Editing a minibinder against a protein tyrosine phosphatase

Our target is a protein tyrosine phosphatase from the FCB group.

Here is its sequence: MRLLFICSQNKWRSLTAERLFDDHAHYEVRSAGTEPGARVRVTAGHLGWAEIILVMERRHADRLREKFAEELRGKTVVVLRIPDKYPFGDPALIALLRTKLAAHLPLL

And here is the 79-residue minibinder we start from: QSPYEGLSPEDYEDLKLLALAIMRIALRRLFDAIQKGDKKAFDKTMEFIKALYKNAAPDIQKEMEKQFGEFLKKVKAAQ

Predicted structure:
């Protein structure tokens, strides 16, 4: 199952989320950022590849809809509500991601 | 207050949306495996679907049965 994690800069939250799924048997995972200067800036290709799009905050979903309205038609976009206060790989961020995702992503 | 104690209404809707989307995709993959006669993909996808359903909260399980119940009945009957 193809998951795309999105935040603004793809340096901390969304990249940490991607790394939780390294070599996973059921999930293929990528991450990207919405803003100029992001580590990997989101493209129409990312959105076409994704089966489920998971954004860290509502403003990221709003930004995607603003720029990629047609590419998001019929796509599932889920808001995780993970605030921008964690460095990459922070154990508190990992615990929060696992809590939010484990209830609804089986075999995580 | 939500029937899911400890969850805000927004958290409940996001979690329900995620679980339903994952179930829809998994059921499509299961159907594709059946049409191709791919037993390995069928077994893997069926295990995933069972885990997804078992892991879901009771009200989300009811929603899965509401949206996908006829397909799930056909899957259970084929096994």
């Amino acid at each position: 199952m193809r998951l795309l994690f999105i935040c603004s800069q793809n340096k901390w939250r969304s990249l940490t989320a991607e790394r939780l799924f390294d070599d996973h048997a059921h999930y293929e995972v990528r991450s990207a950022g919405t803003e100029p200067g992001a580590r990997v800036r989101v493209t129409a290709g990312h959105l076409g590849w994704a089966e489920i799009i998971l954004v860290m905050e509502r403003r990221h979903a709003d930004r995607l809809r603003e720029k990629f309205a047609e590419e998001l038609r019929g796509k599932t976009v889920v808001v995780l509500r993970i605030p921008d206060k964690y460095p990459f790989g922070d154990p508190a961020l990992i615990a929060l991601l696992r809590t939010k995702l484990a209830a609804h992503l089986p075999l995580l | 207050q939500s029937p899911y104690e400890g969850l805000s209404p927004e958290d409940y809707e996001d979690l329900k949306l995620l679980a339903l989307a994952i179930m829809r995709i998994a059921l499509r993959r299961l159907f594709d495996a059946i049409q191709k006669g791919d037993k390995k993909a069928f077994d893997k996808t069926m295990e995933f679907i069972k885990a997804l359903y078992k892991n879901a909260a009771p009200d989300i399980q009811k929603e899965m049965e509401k949206q996908f119940g006829e397909f799930l009945k056909k899957v259970k009957a084929a096994q």

Every structure and outcome I describe is a computed prediction, and none has been tested in the laboratory.

For the F48Y variant, the interface with the target is predicted to bind about the same. On the binder's second helix, F48 lies against the target's M1, H26, Y27 and P106. Tyrosine keeps those neighbours, and its hydroxyl adds a hydrogen bond to Y27. Elsewhere, binder Y4 gains a hydrogen bond to target H104, while binder E10 loses a salt bridge to target R81, so gains and losses may cancel. The parent sequence, meaning the best design so far, remains the one we started with.

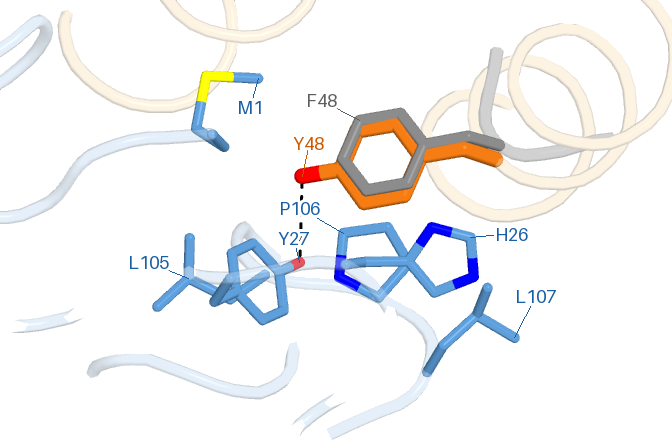
F48Y beside the target's M1, H26, Y27 and P106, with the old side chain in gray, the new one in orange and target residues in blue. Dashes in these pictures mark polar contacts in a single prediction; some don't hold up in repeat predictions, and the text doesn't count them.

If I had to sum up the prediction for D11E in a word, it'd be neutral. D11, on the binder's first helix, forms a salt bridge with target R81. Glutamate, longer by one carbon, keeps the bridge and also rests against the arginine. However, backbone hydrogen bonds from binder E10 to target R81 and from binder L15 to target H104 disappear, perhaps offsetting that gain. We keep the parent sequence.

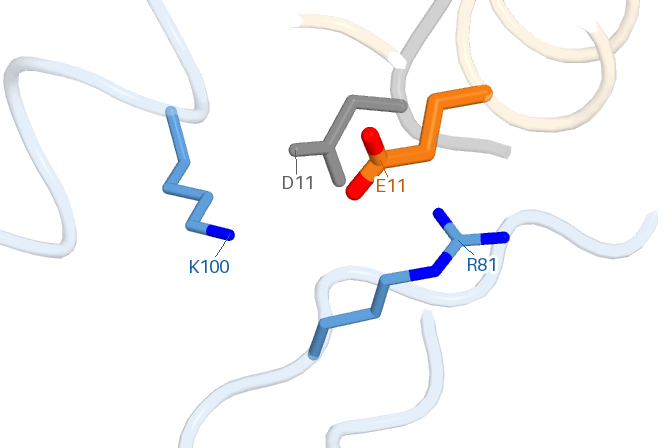
D11E with the target's R81 and K100.

The binder is altered by I22V/I25V/F48Y, and its predicted grip on the target tightens. The smaller valines on the first helix both stay against target M1, though V22 gives up target L105 and V25 gives up target I52. Binder Y48 again hydrogen bonds to target Y27, and now reaches target L107 as well. Since tyrosine alone made little difference, trimming the isoleucines may let the helices settle more favourably, but I can't separate what each valine contributes. All three edits enter the parent sequence.

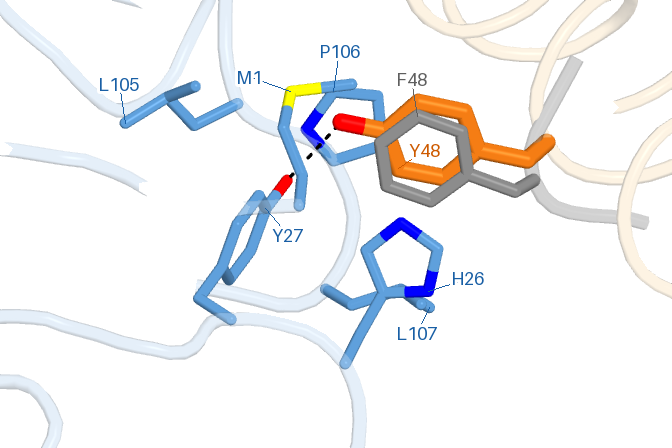
F48Y among the target's M1, H26, Y27, P106 and L107.

Here is the call for R28K/Y48M/A57P: predicted binding is down. Methionine at binder position 48 cannot make tyrosine's hydrogen bond to target Y27, and it loses touch with target M1 and L107. On the binder's first helix, R28 only grazes target E51, and lysine finds no lasting partner. Binder position 57, in a loop, has no stable contact with either side chain. I suspect the missing tyrosine, although the proline could also matter by restricting the loop. We leave these edits behind.

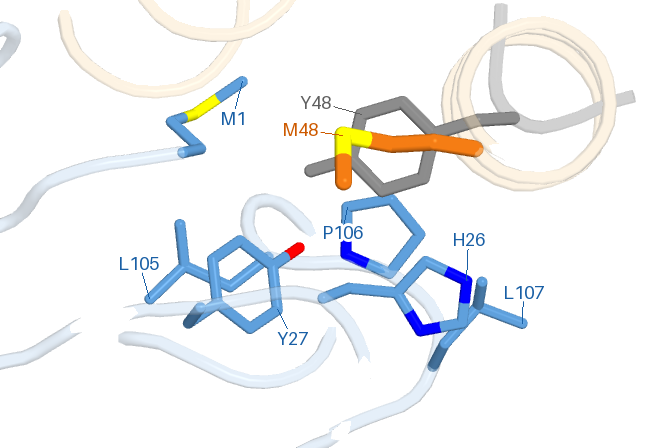
Y48M with the target's M1, H26, Y27, P106 and L107.

For the D14L/L15V/L18F variant, the interface is predicted to bind far worse. All three sit on the binder's first helix. Leucine at 14 still touches target V79 but has no charge for the salt bridge to target R81. Valine at 15 keeps target H104 and loses K100. Phenylalanine at 18 adds the target's L101 and L105 to the I52, L54, V78 and H104 that leucine already meets. So a wider set of neighbours is no guarantee of a better design, though we can't assign the damage to one edit here. The parent sequence stands.

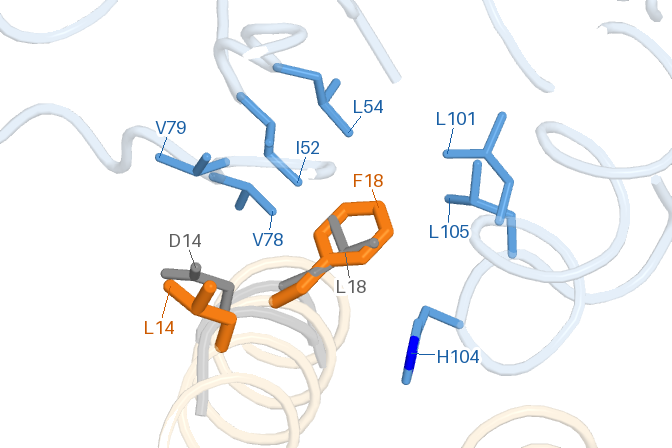
L18F and D14L with the target's I52, L54, V78, V79, L101, H104 and L105.

In a word, the prediction for L17I/A19S/A21I is worse. On the binder's first helix, L17 brushes target T76 and V78, whereas isoleucine brushes only T76. Serine at 19 adds a hydrogen bond to target H104, and isoleucine at 21 meets the same target residues as alanine, I52 and T76. Meanwhile, binder Y48 comes away from target H26 and L107. Extra bulk at 21 might be nudging the binder out of position, but that is my inference from a combined change. None of these is kept.

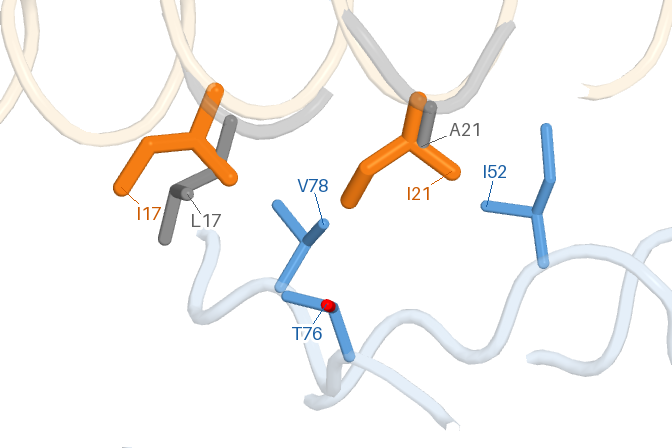
A21I and L17I beside the target's I52, T76 and V78.

We alter the binder by Y4T, and its modelled grip loosens. Y4 sits in the loop near the binder's amino terminus, where it leans on target H104 and hydrogen bonds to it. Threonine makes no lasting contact, and neighbouring binder P3 lets go of target A103. Both side chains carry a hydroxyl, so what seems to matter is the reach and surface of the ring. Tyrosine stays.

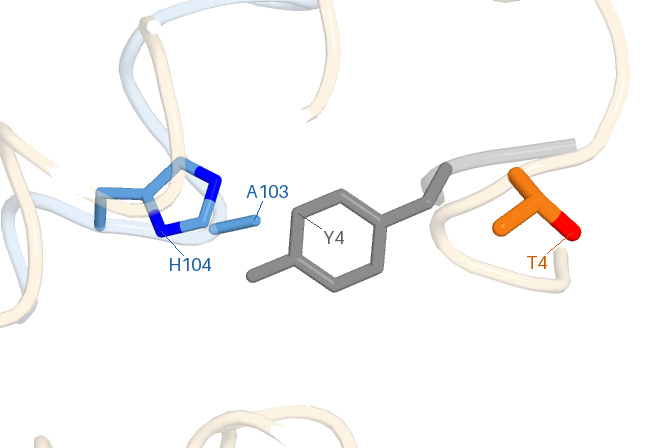
Y4T with the target's A103 and H104.

The call for A56Q is that predicted binding is up. Alanine, in the loop after the binder's second helix, has no regular partner on the target. Glutamine reaches across and hydrogen bonds to the backbone of target A103 and to target H104. Its long, amide-tipped side chain apparently puts an idle position to work, even though binder D11 stops resting against target R81. A56Q joins the parent sequence.

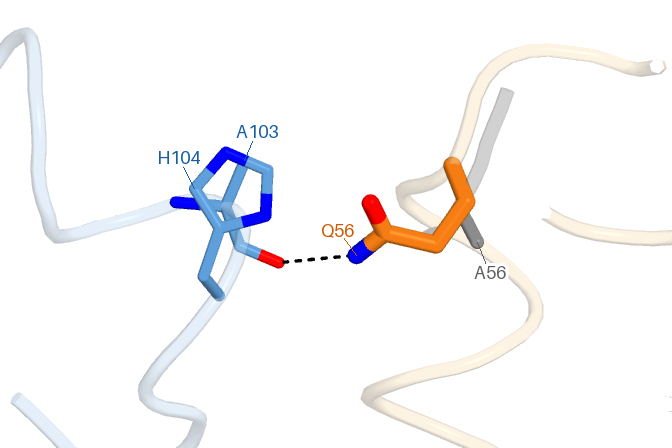
A56Q with the target's A103 and H104.

For the Y48F variant, we expect the interface to bind worse. Phenylalanine still sits among the target's M1, H26, Y27 and P106, but the hydrogen bond to Y27 and the contact with target L107 are gone. This isolates the hydroxyl, which helps here despite making little difference in the starting design. Its value seems to depend on the surrounding binder, possibly on the valines. We keep Y48.

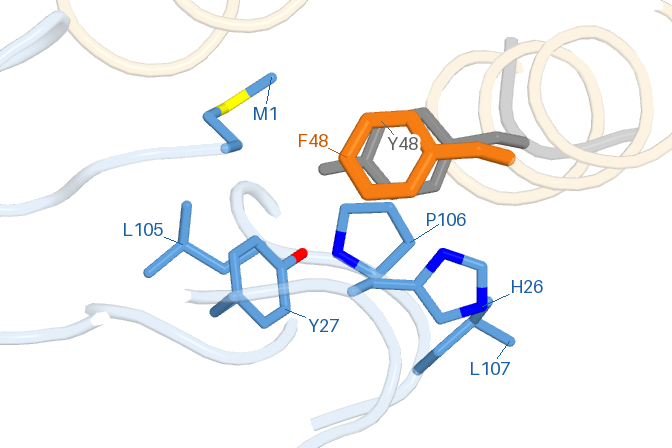
Y48F among the target's M1, H26, Y27, P106 and L107.

My one-word summary of the prediction for R28K is neutral. In the current parent sequence, binder R28 forms a salt bridge with target E51, while lysine has no persistent contact. That bridge appears to contribute little, as often happens when charged groups can be satisfied by water instead. Arginine remains.

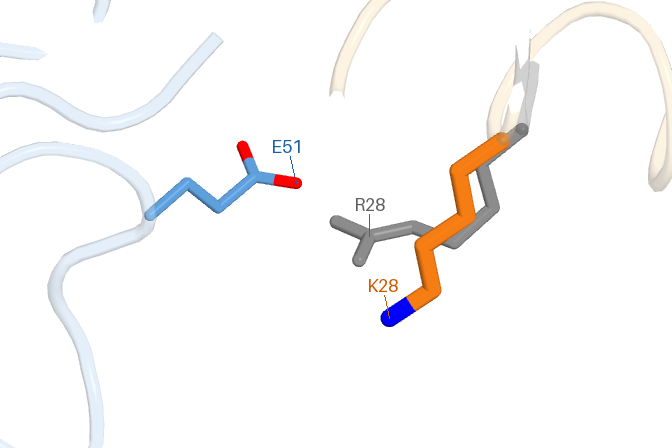
R28K with the target's E51.

The binder is altered by L15A, and its predicted grip loosens sharply. Leucine on the first helix spans the target's K100 and H104, whereas alanine touches only H104. Binder D14 also loses contact with target V79, and a new salt bridge between binder E10 and target R58 doesn't rescue the design. A methyl group probably leaves too much of this space unfilled. We hold on to leucine.

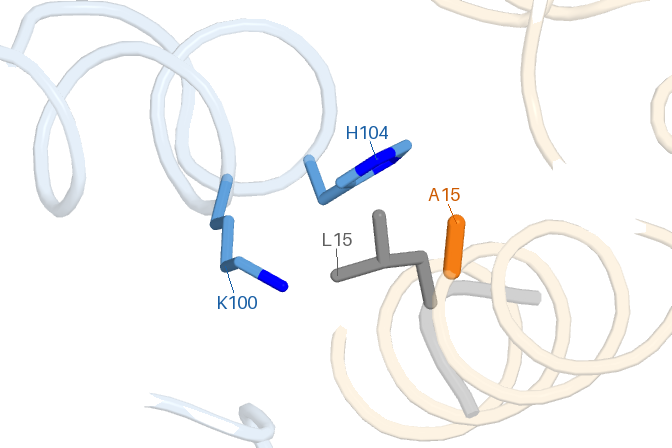
L15A beside the target's K100 and H104.

Here is the call for L15V: computed binding is a long way down. Valine likewise touches target H104 without reaching K100. Binder Y4 loses its hydrogen bond to H104, and binder D11 its salt bridge to K100. Being hydrophobic is evidently not enough, and leucine's length and shape seem to matter. This edit might also account for much of the earlier D14L/L15V/L18F result, although that doesn't clear its companions. The parent sequence is unchanged.

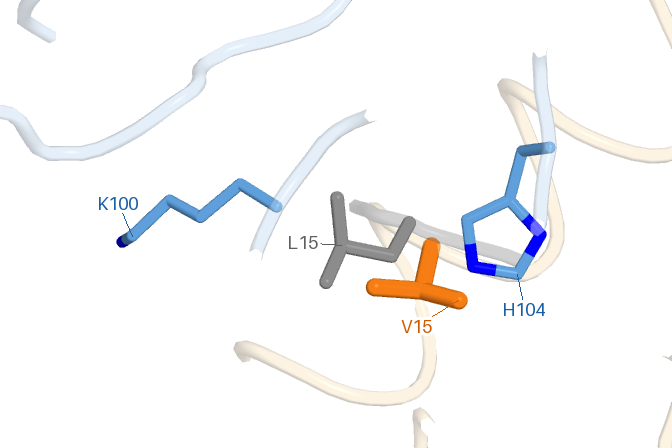
L15V beside the target's K100 and H104.

For the D11E variant, made now on the current parent sequence, the interface is predicted to bind better. Aspartate has salt bridges to target R81 and K100, while glutamate simply lies against R81. Binder L15 gains a backbone hydrogen bond to target H104, and binder N55 bonds to the backbone of target A103. Some packing is lost, including that of binder L15 on target K100, so that contact alone can't explain leucine's value. The contacts don't clearly account for the improvement, though a small shift in seating might. We carry D11E forward, noting that the same edit was neutral in another background.

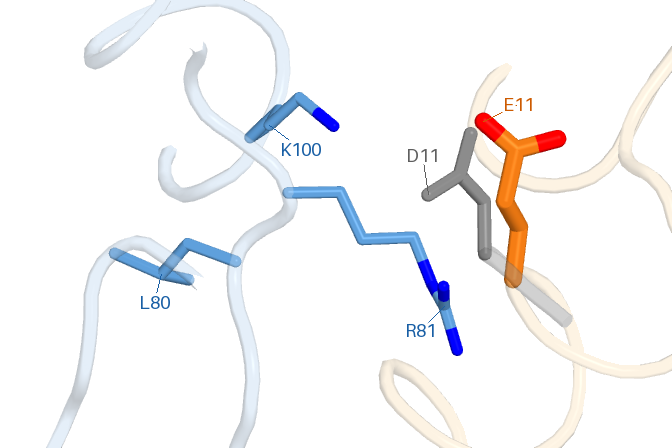
D11E with the target's L80, R81 and K100.

If I had to sum up the prediction for L18I, it'd be much worse. Leucine on the binder's first helix nestles against the target's I52, L54, V78 and H104, and isoleucine retains only V78 and H104. Nearby, binder L17 leaves target T76 and V78, and binder D14 loses a salt bridge to target R58. Isoleucine is the same size but branches closer to the backbone, which probably fits this hydrophobic patch poorly. L18 stays.

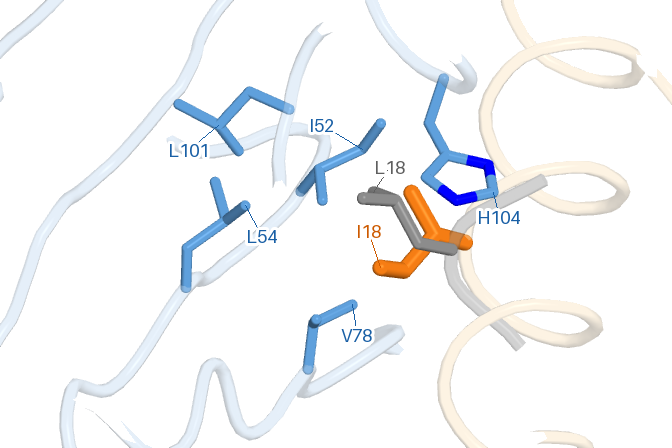
L18I among the target's I52, L54, V78, L101 and H104.

We alter the binder by Y48F, this time with E11 in place, and its modelled grip loosens greatly. The hydrogen bond to target Y27 goes, along with contacts to target H26 and L107. So do the backbone hydrogen bonds linking binder L15 to target H104 and binder N55 to target A103. That suggests the hydroxyl now helps position the binder well beyond its own site. We retain tyrosine.

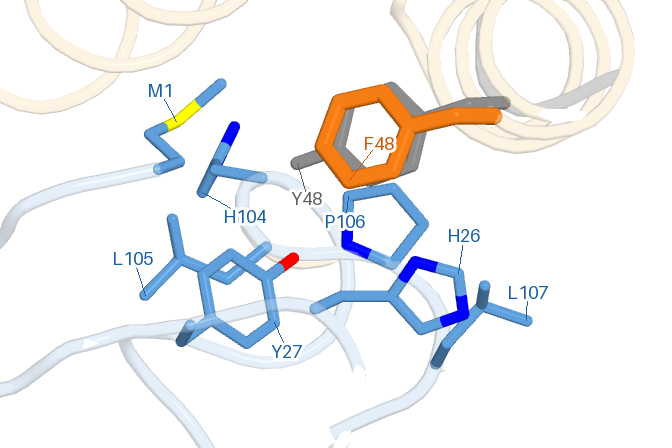
Y48F with the target's M1, H26, Y27, H104, P106 and L107.

The call for E11W is that predicted binding is steeply down. Glutamate rests on target R81, and tryptophan covers both R81 and K100. But it puts a bulky, uncharged ring beside positive side chains, and the same backbone hydrogen bonds involving binder L15 and N55 vanish, even as binder Q56 gains a bond to target H104. Either the lost charge or the added bulk could be responsible. Glutamate stays.

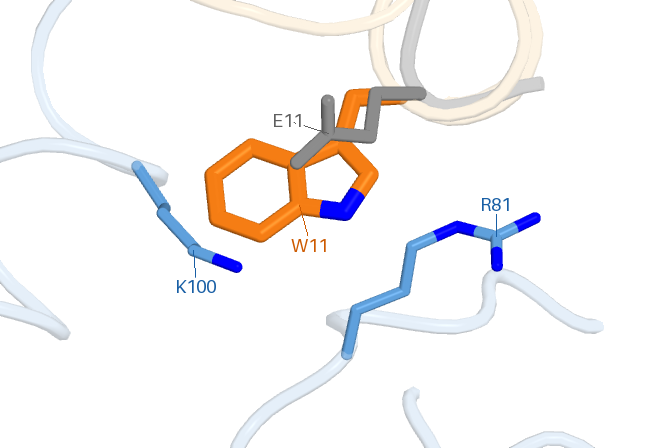
E11W beside the target's R81 and K100.

For the N55T variant, the interface is expected to bind much as before. At the end of the binder's second helix, asparagine and threonine each touch target A103 and hydrogen bond to its backbone. Either small polar side chain seems able to do the job, and the parent sequence keeps N55.

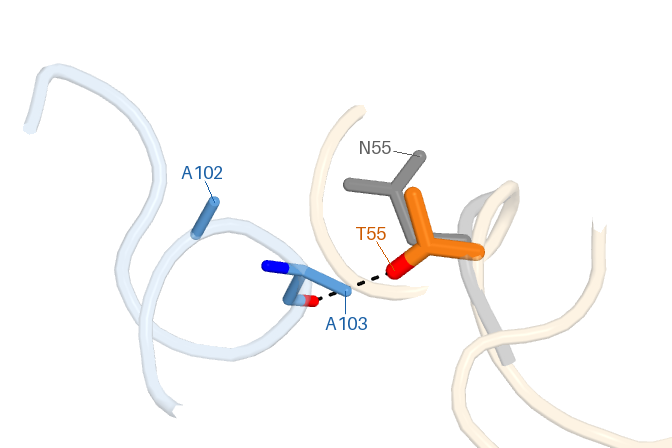
N55T with the target's A102 and A103.

In a word, the prediction for P3V is neutral. Proline, in the binder's opening loop, touches target A103 and H104, while valine touches only A103. Neither proline's rigidity nor its contact with the histidine appears essential. The edit is not carried forward.

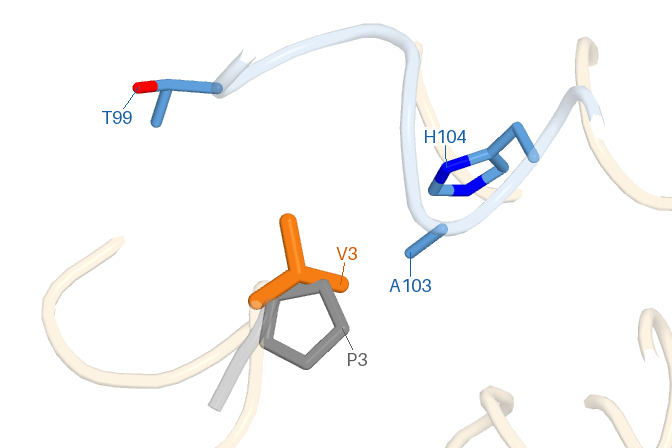
P3V with the target's T99, A103 and H104.

That leaves D11E/I22V/I25V/F48Y/A56Q as the best design overall. It is predicted to bind far better than the starting design, and its interface is modelled with confidence.

Here is its sequence: QSPYEGLSPEEYEDLKLLALAVMRVALRRLFDAIQKGDKKAFDKTMEYIKALYKNQAPDIQKEMEKQFGEFLKKVKAAQ

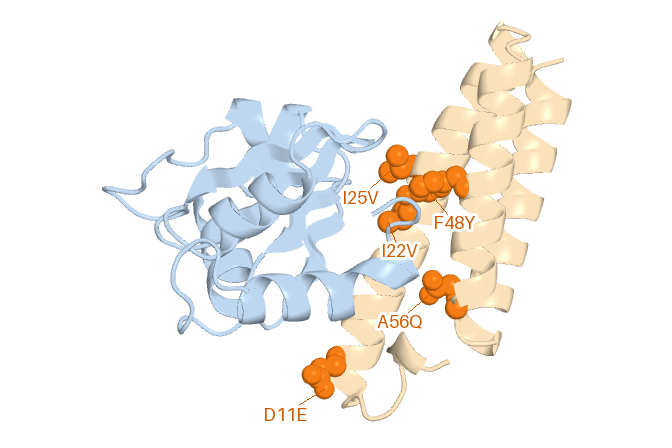
The whole final complex, with the target in pale blue, the binder in pale orange and the side chains of D11E/I22V/I25V/F48Y/A56Q as orange spheres.

So what does this target want from a binder? On the first helix, the predictions favor leucine at 15 against target H104 and leucine at 18 against target I52, L54 and V78. They favor acidic residues near target R81, with glutamate at 11 in the final background and aspartate retained at 14, where it pairs with target R58 and R81. Valines at 22 and 25 suit the surface around target M1 and I52, although their support comes only from a combined edit.

Across the rest of the binder, the predictions favor tyrosine at 48, bonding to target Y27, once the other edits are present. They also favor tyrosine at 4 against target H104, and glutamine at 56 reaching the backbone of target A103. Binder positions 3, 28 and 55 tolerate the replacements tried. The changes to avoid, on these predictions, are shortening L15, moving the branch point of L18, putting tryptophan at 11, and giving up the tyrosine at either 4 or 48.